# Shaping a nanobody against a Chitinophaga receiver domain

A glutamate projects from a helix of the target, a response regulator receiver domain-containing protein from Chitinophaga, toward the loops of a 124-residue nanobody. All structures and binding effects here are predictions from modelled interfaces, not measurements.

Target sequence: MTRKILITESEVDIKLLLSSLLKKHYQISFVNDAKLLLEGAFEKPDLFILNSQLPDHNILEVCRRLKSDINTKEIPILIISASEDIDSLMEACPGDDFIRKPFSGSELLAKVHSAINTNITSK

Starting nanobody: QVQLVESGGGLVQAGDSLRLACAASGITFSKVFMGWFRQAPGKEREYIARIGRSGKYAYYADSVKGRYTISRDNAKNTAYLQMNSLKPEDTANYYCAARDNGGNGRRPEYYDYWGQGTQVTVSS

Co-folded model of the target and the binder:
């Protein structure tokens, strides 16, 4: 029923911002450690929102793992990245869409809505 | 005005190869991400492959992995799809598409520009 979003973010202020923007419409969970994503130790979401700056793990490795796994490869991945790194990530990362920091709340909501609701046909 | 024009389609026999081309105009080709999709009669549009702006990174749908190769030549403003070991199930109208925002999307809704398509028919 309620669509689930799994978010990698460790900064408290950003977590609070994302929660305030998204919790009205979605069930949100946070994972501080990309190791859990690589191990599959999470409830399957309808959308991943991944910070490009992951401690101890490469965002490319995480995205490739999620897109190669039969259980997660169809789940959209939205990557949030600072502008200095985003152009190289767009080239190399198999993510579905990207948000450049800084972003507005309306920008985030539009991309989240598009990613989640693109799986729902107009039939 | 952006135009994408596919070419290279046709009628071939199972096991044959074809190379599709997508010529782009009215856009800065080196700044767009390119994708290929196909649509068989009565079916929804199917993702096939996508390639980044530099041509260095390519991704494929499982149904064509190992048989198809996407590439691009930015000097010629052209993307390509090499299709090997063709099967009757590959019969479809093939479309190229471009997006100038966002990464390597697999969904048709992520692409801003579309070609008119080129028909590929594979007989047994």
């Amino acid at each position: 029923m309620t669509r689930k979003i799994l978010i990698t973010e460790s900064e408290v202020d950003i977590k609070l911002l994302l929660s305030s923007l998204l919790k009205k419409h979605y069930q949100i969970s946070f994972v501080n450690d990309a190791k859990l994503l690589l191990e599959g130790a999470f409830e399957k979401p309808d959308l991943f929102i991944l910070n490009s700056q992951l401690p101890d793990h490469n965002i490319l490795e995480v995205c490739r793992r999620l897109k190669s796994d039969i259980n997660t490869k169809e789940i959209p991945i939205l990557i949030i990245s600072a502008s200095e790194d985003i152009d190289s990530l767009m080239e190399a990362c198999p993510g579905d869409d990207f948000i450049r920091k800084p972003f507005s709340g309306s920008e985030l909501l539009a991309k989240v809505h598009s990613a989640i609701n693109t799986n729902i046909t107009s039939k | 005005q952006v135009q994408l024009v596919e070419s290279g389609g046709g009628l071939v026999q199972a096991g044959d190869s074809l190379r599709l081309a997508c010529a782009a105009s009215g856009i800065t080709f080196s700044k767009v991400f390119m994708g290929w999709f196909r649509q068989a009669p009565g079916k929804e549009r199917e993702y096939i492959a996508r390639i980044g702006r530099s041509g260095k990174y390519a991704y494929y749908a499982d149904s064509v992995k190992g048989r198809y190769t996407i590439s691009r030549d930015n000097a010629k403003n052209t993307a390509y799809l090499q299709m090997n070991s063709l099967k009757p199930e590959d019969t479809a109208n093939y479309y190229c598409a471009a997006r100038d925002n966002g990464g390597n999307g697999r969904r048709p809704e992520y692409y801003d520009y579309w070609g008119q398509g080129t028909q590929v028919t594979v007989s047994s």

Numbering is sequential along each chain, and residues belong to the binder unless marked as the target's.

Initially, F33 in CDR1 and R53 and Y57 in CDR2 surround that glutamate, target E91. CDR3 reaches target D96, D97 and T118, while framework D62 pairs with target K73. Each variant is built on and compared with the template, the best design so far.

## F33Y

Problem: What's the verdict on F33Y?

Solution: Unfavourable, with weaker predicted binding. F33 rests against target M90 and E91, whereas the variant cannot be placed reliably. The added hydroxyl may be awkward beside the nonpolar methionine. F33 stays.

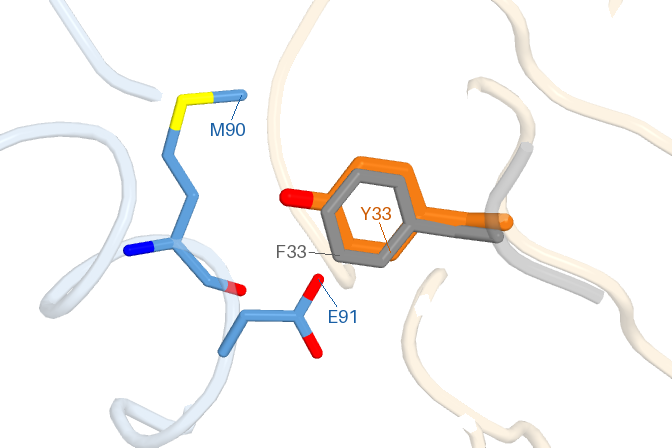
F33Y beside target M90 and E91, with the old side chain gray, the new one orange and target residues blue. Only one of the repeated predictions is pictured each time, with dashes for its possible hydrogen bonds; the text follows the consensus of the predictions, so the two can differ.

## G52A

Problem: G52A: keep or toss, binding-wise?

Solution: Keep; predicted binding improves. In CDR2, glycine only grazes target E91, while alanine settles against it, although F33 loses its own contact there. The methyl group probably fills a small gap. G52A enters the template.

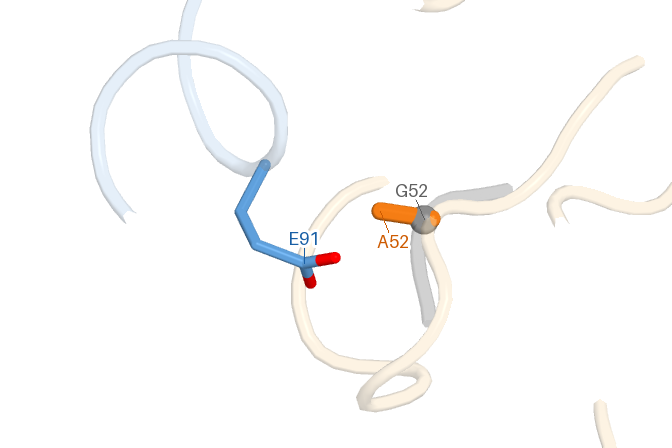
G52A beside target E91.

## Y57Q

Problem: Evaluate the effect of Y57Q on affinity for the target.

Solution: Predicted affinity decreases sharply. Y57 lies against target E91 and A92, and with glutamine no dependable binding arrangement emerges. A flexible, polar chain seems a poor substitute for a flat ring. Y57 stays.

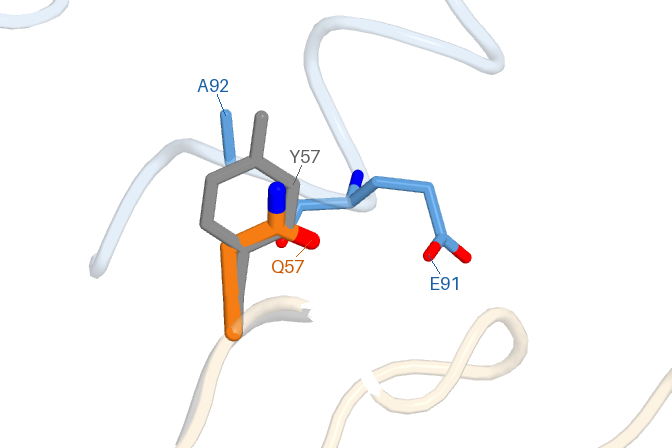
Y57Q laid onto the template's pose, near target E91 and A92.

## A58P/R107N

Problem: Say the binder carries A58P/R107N. Gain, loss, or no real change in binding?

Solution: A predicted gain. Position 58 in CDR2 has no lasting target contact before or after. In CDR3, R107 hydrogen-bonds to the backbone of target A115, whereas N107 leans on target T118 and I120.

Elsewhere, G103 gains a backbone hydrogen bond with target M90, R106 meets target I120, and Y110 meets target D97. Y59 loses its hydrogen bond to target A92, and R99 its links to target D96 and D97. The loops apparently resettle, but neither replacement can be credited alone. Both enter the template.

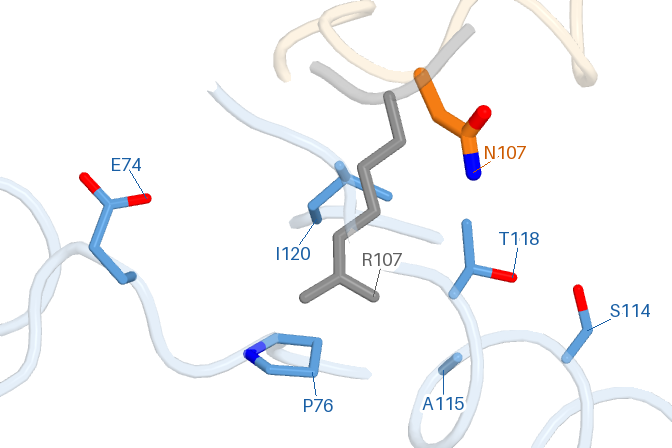
R107N near target S114, A115, T118 and I120.

## D100R/Y110V

Problem: What's the verdict on D100R/Y110V?

Solution: Favourable: modelled binding improves. Both positions are in CDR3, and neither residue at 100 engages the target steadily. Y110 presses on target D97 and hydrogen-bonds to target S114; valine merely brushes the former.

R99 regains its salt bridge with target D97 but approaches the like-charged target K111, as D62 does target E74. The G103 bond to target M90 and the N104 contact with target P94 disappear. These mixed changes do not readily explain the gain. Both replacements carry forward.

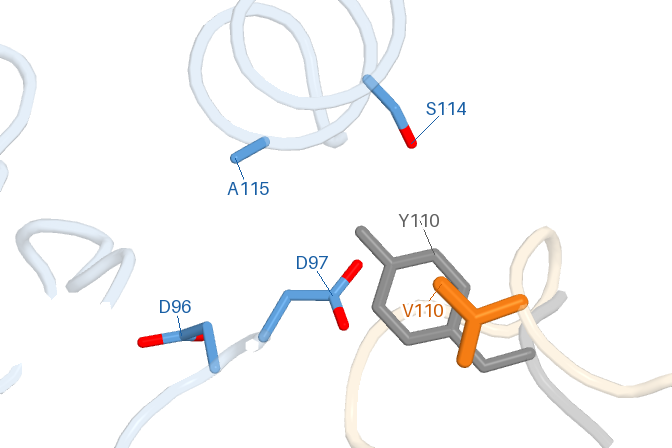
Y110V near target D96, D97, S114 and A115.

## S54R/R106P

Problem: S54R/R106P: keep or toss, binding-wise?

Solution: Toss; computed binding worsens greatly. S54 in CDR2 hydrogen-bonds to target E91 through both backbone and side chain. R106 in CDR3 forms salt bridges with target E74 and D96. The variant has no trustworthy placement. Arginine may crowd the serine's spot, and proline removes a charge while constraining the loop, so either could be responsible.

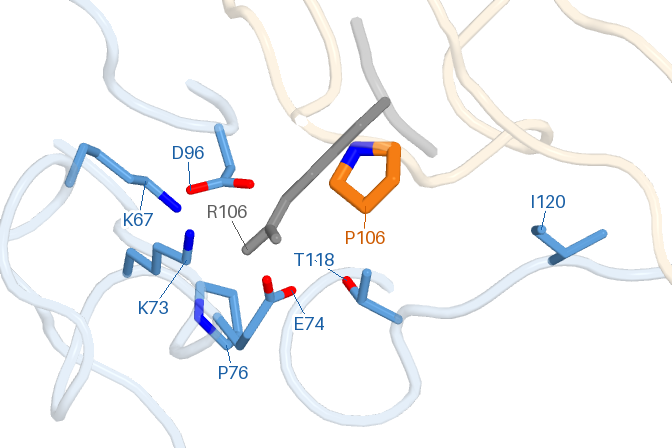
R106P near target K67, E74, D96 and I120.

## S54G/R99Q

Problem: Evaluate the effect of S54G/R99Q on affinity.

Solution: Expected affinity falls steeply, and the template stands. Glycine lacks the hydroxyl that S54 offers target E91, and glutamine lacks the charge that R99 offers target D97. How the variant would sit is uncertain, and the two effects cannot be separated.

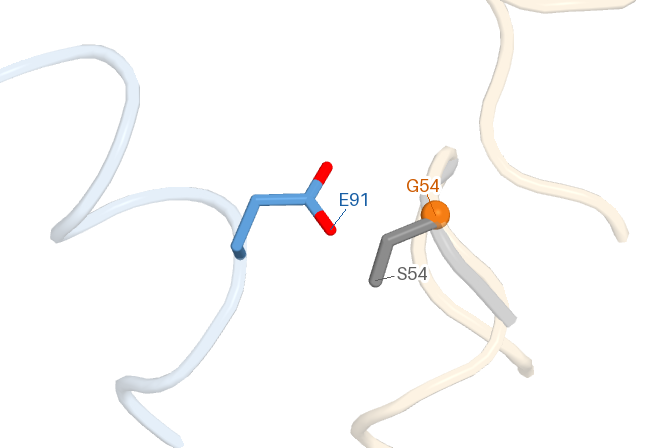
S54G laid onto the template's pose, beside target E91.

## F33N

Problem: Say we put F33N into the binder. Gain, loss, or no real change?

Solution: A large predicted loss. The template's F33 touches target M90, while the asparagine variant finds no convincing fit. Together with F33Y, this suggests a preference for a fully nonpolar ring. F33 remains.

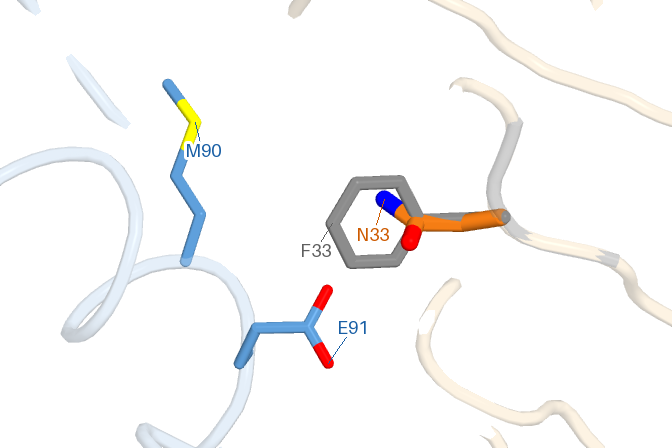
F33N laid onto the template's pose, near target M90 and E91.

## R50A

Problem: What's the verdict on R50A?

Solution: Favourable: binding is predicted to improve. In the template, R50 of CDR2 only skims target M90, E91 and C93, and alanine makes no persistent contact. F33 regains target E91, N101 rests on target F98, and N104 hydrogen-bonds to the backbone of target G95. R99 loses both its salt bridge with target D97 and its closeness to target K111.

Trimming a bulky, underused side chain may let neighbouring loops seat better. R50A joins the template.

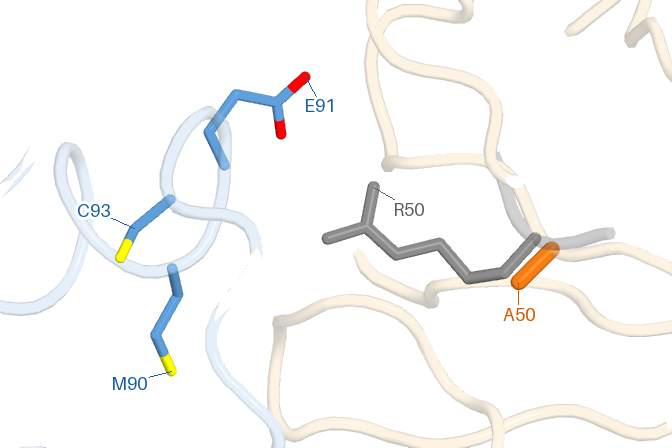
R50A near target M90, E91 and C93.

## N107I

Problem: N107I: keep or toss, binding-wise?

Solution: Toss; predicted binding is much weaker. N107 now hydrogen-bonds to the backbone and side chain of target S114 and touches target T118. Isoleucine's side chain cannot form such bonds, which may explain why the variant has no reliable bound position.

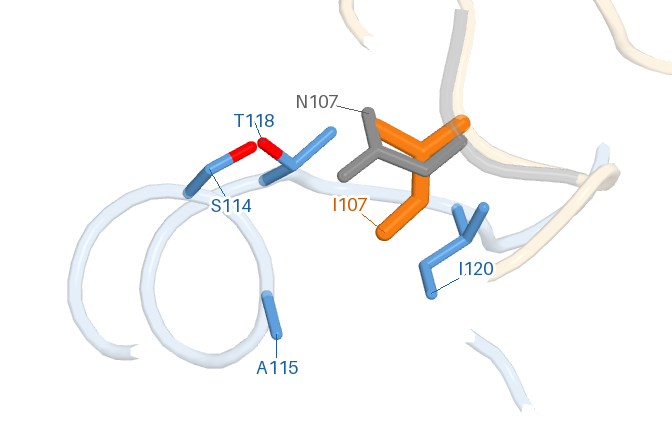
N107I laid onto the template's pose, near target S114, A115, T118 and I120.

## R53Y

Problem: Evaluate the effect of R53Y on affinity.

Solution: Computed affinity decreases greatly. R53 forms a salt bridge with target E91 and a hydrogen bond to the backbone of target D87. Tyrosine loses both, although it keeps the backbone hydrogen bond to target E91 and lies against target M90 and E91. Packing apparently cannot repay the lost polar interactions. R53 stays.

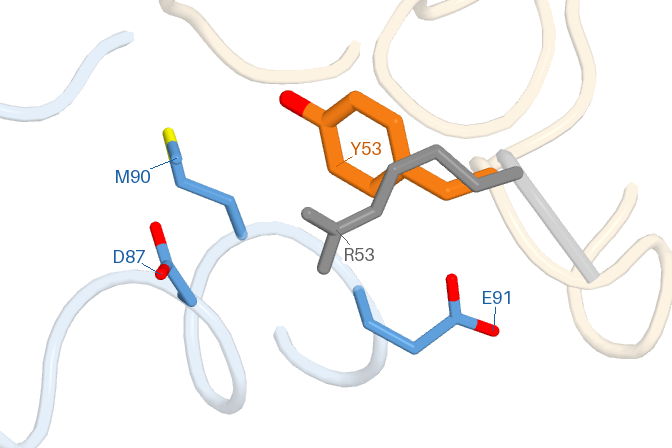
R53Y near target D87, M90 and E91.

## R53K/R106W

Problem: Say the binder carries R53K/R106W. Gain, loss, or no real change?

Solution: A heavy predicted loss, so both arginines remain. Lysine keeps the charge facing target E91 but lacks arginine's branched hydrogen-bonding tip. Tryptophan cannot reproduce the salt bridges from R106 to target E74 and D96. No credible complex emerges, and either replacement may contribute.

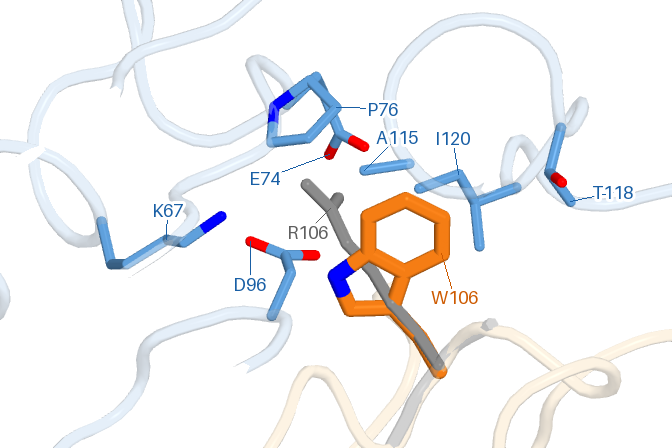
R106W laid onto the template's pose, near target E74, D96 and I120.

## Y57W

Problem: What's the verdict on Y57W?

Solution: Unfavourable, with far weaker modelled binding. Tyrosine fits against target E91 and A92, but the tryptophan variant cannot be positioned with confidence. Its fused rings may be too bulky here. The template is unchanged.

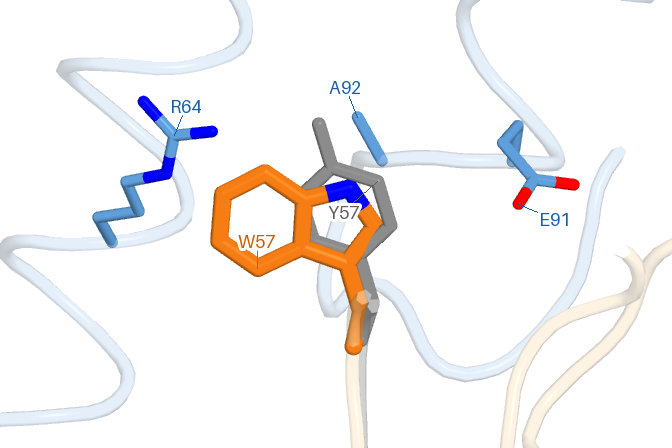
Y57W laid onto the template's pose, near target R64, E91 and A92.

## Y57H

Problem: Y57H: keep or toss, binding-wise?

Solution: Either. Predicted binding is about the same. Histidine preserves the contacts with target E91 and A92. Set beside glutamine and tryptophan, this suggests that a single flat ring is what matters. The template retains Y57.

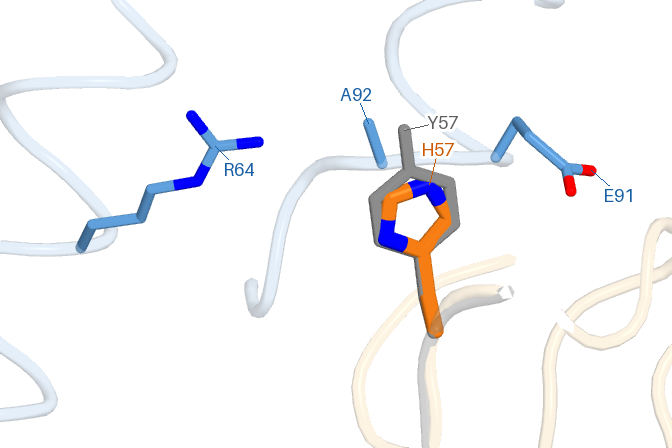
Y57H near target R64, E91 and A92.

## R106S

Problem: Evaluate the effect of R106S on affinity.

Solution: Predicted affinity drops sharply. Despite the nearby positive charge of target K67, R106 bridges target E74 and D96, hydrogen-bonds to the former's backbone and rests on target I120. With serine, the binding arrangement becomes uncertain. This lone replacement points to a need for reach and positive charge, consistent with the paired proline and tryptophan variants. R106 stays.

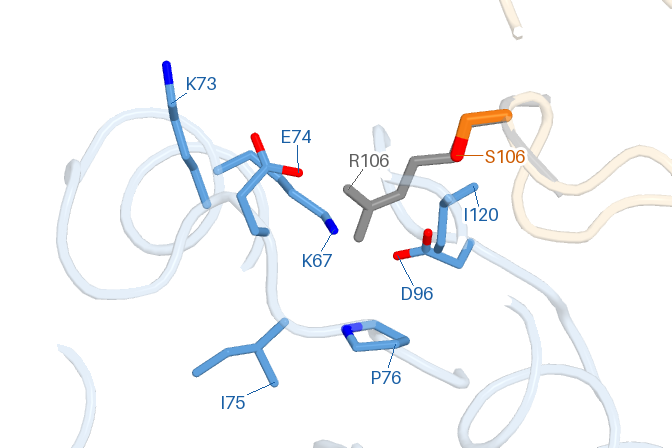
R106S laid onto the template's pose, near target K67, E74, D96 and I120.

## R50A/G52A/A58P/D100R/R107N/Y110V

The best design overall carries these six replacements. It is predicted to bind far better than the starting nanobody, and its interface is modelled with confidence.

Final sequence: QVQLVESGGGLVQAGDSLRLACAASGITFSKVFMGWFRQAPGKEREYIAAIARSGKYPYYADSVKGRYTISRDNAKNTAYLQMNSLKPEDTANYYCAARRNGGNGRNPEVYDYWGQGTQVTVSS

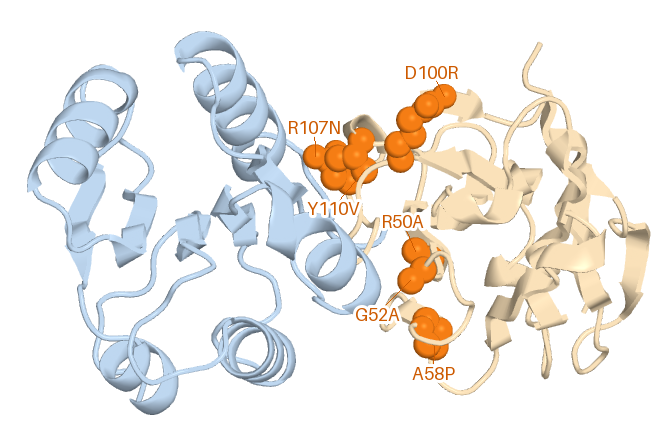
The final complex, with the target pale blue, the binder pale orange and side chains that differ from the start as orange spheres.

## What this target wants

Around target E91, the predictions favour a close fit supported by polar bonds: a nonpolar ring at binder position 33, a methyl group at 52, arginine at 53 and a single aromatic ring at 57. S54 adds hydrogen bonds, though it is never tested alone. At 50, alanine is preferred to arginine.

In CDR3, they favour a long, positive side chain at 106 between target E74 and D96, and a hydrogen-bonding asparagine at 107 beside target S114. N101, G103 and N104 extend the modelled interface through bonds to the target's backbone.

They argue against adding polarity at 33, using a flexible chain or fused rings at 57, placing isoleucine at 107, or giving up the positive charge at 53 or 106.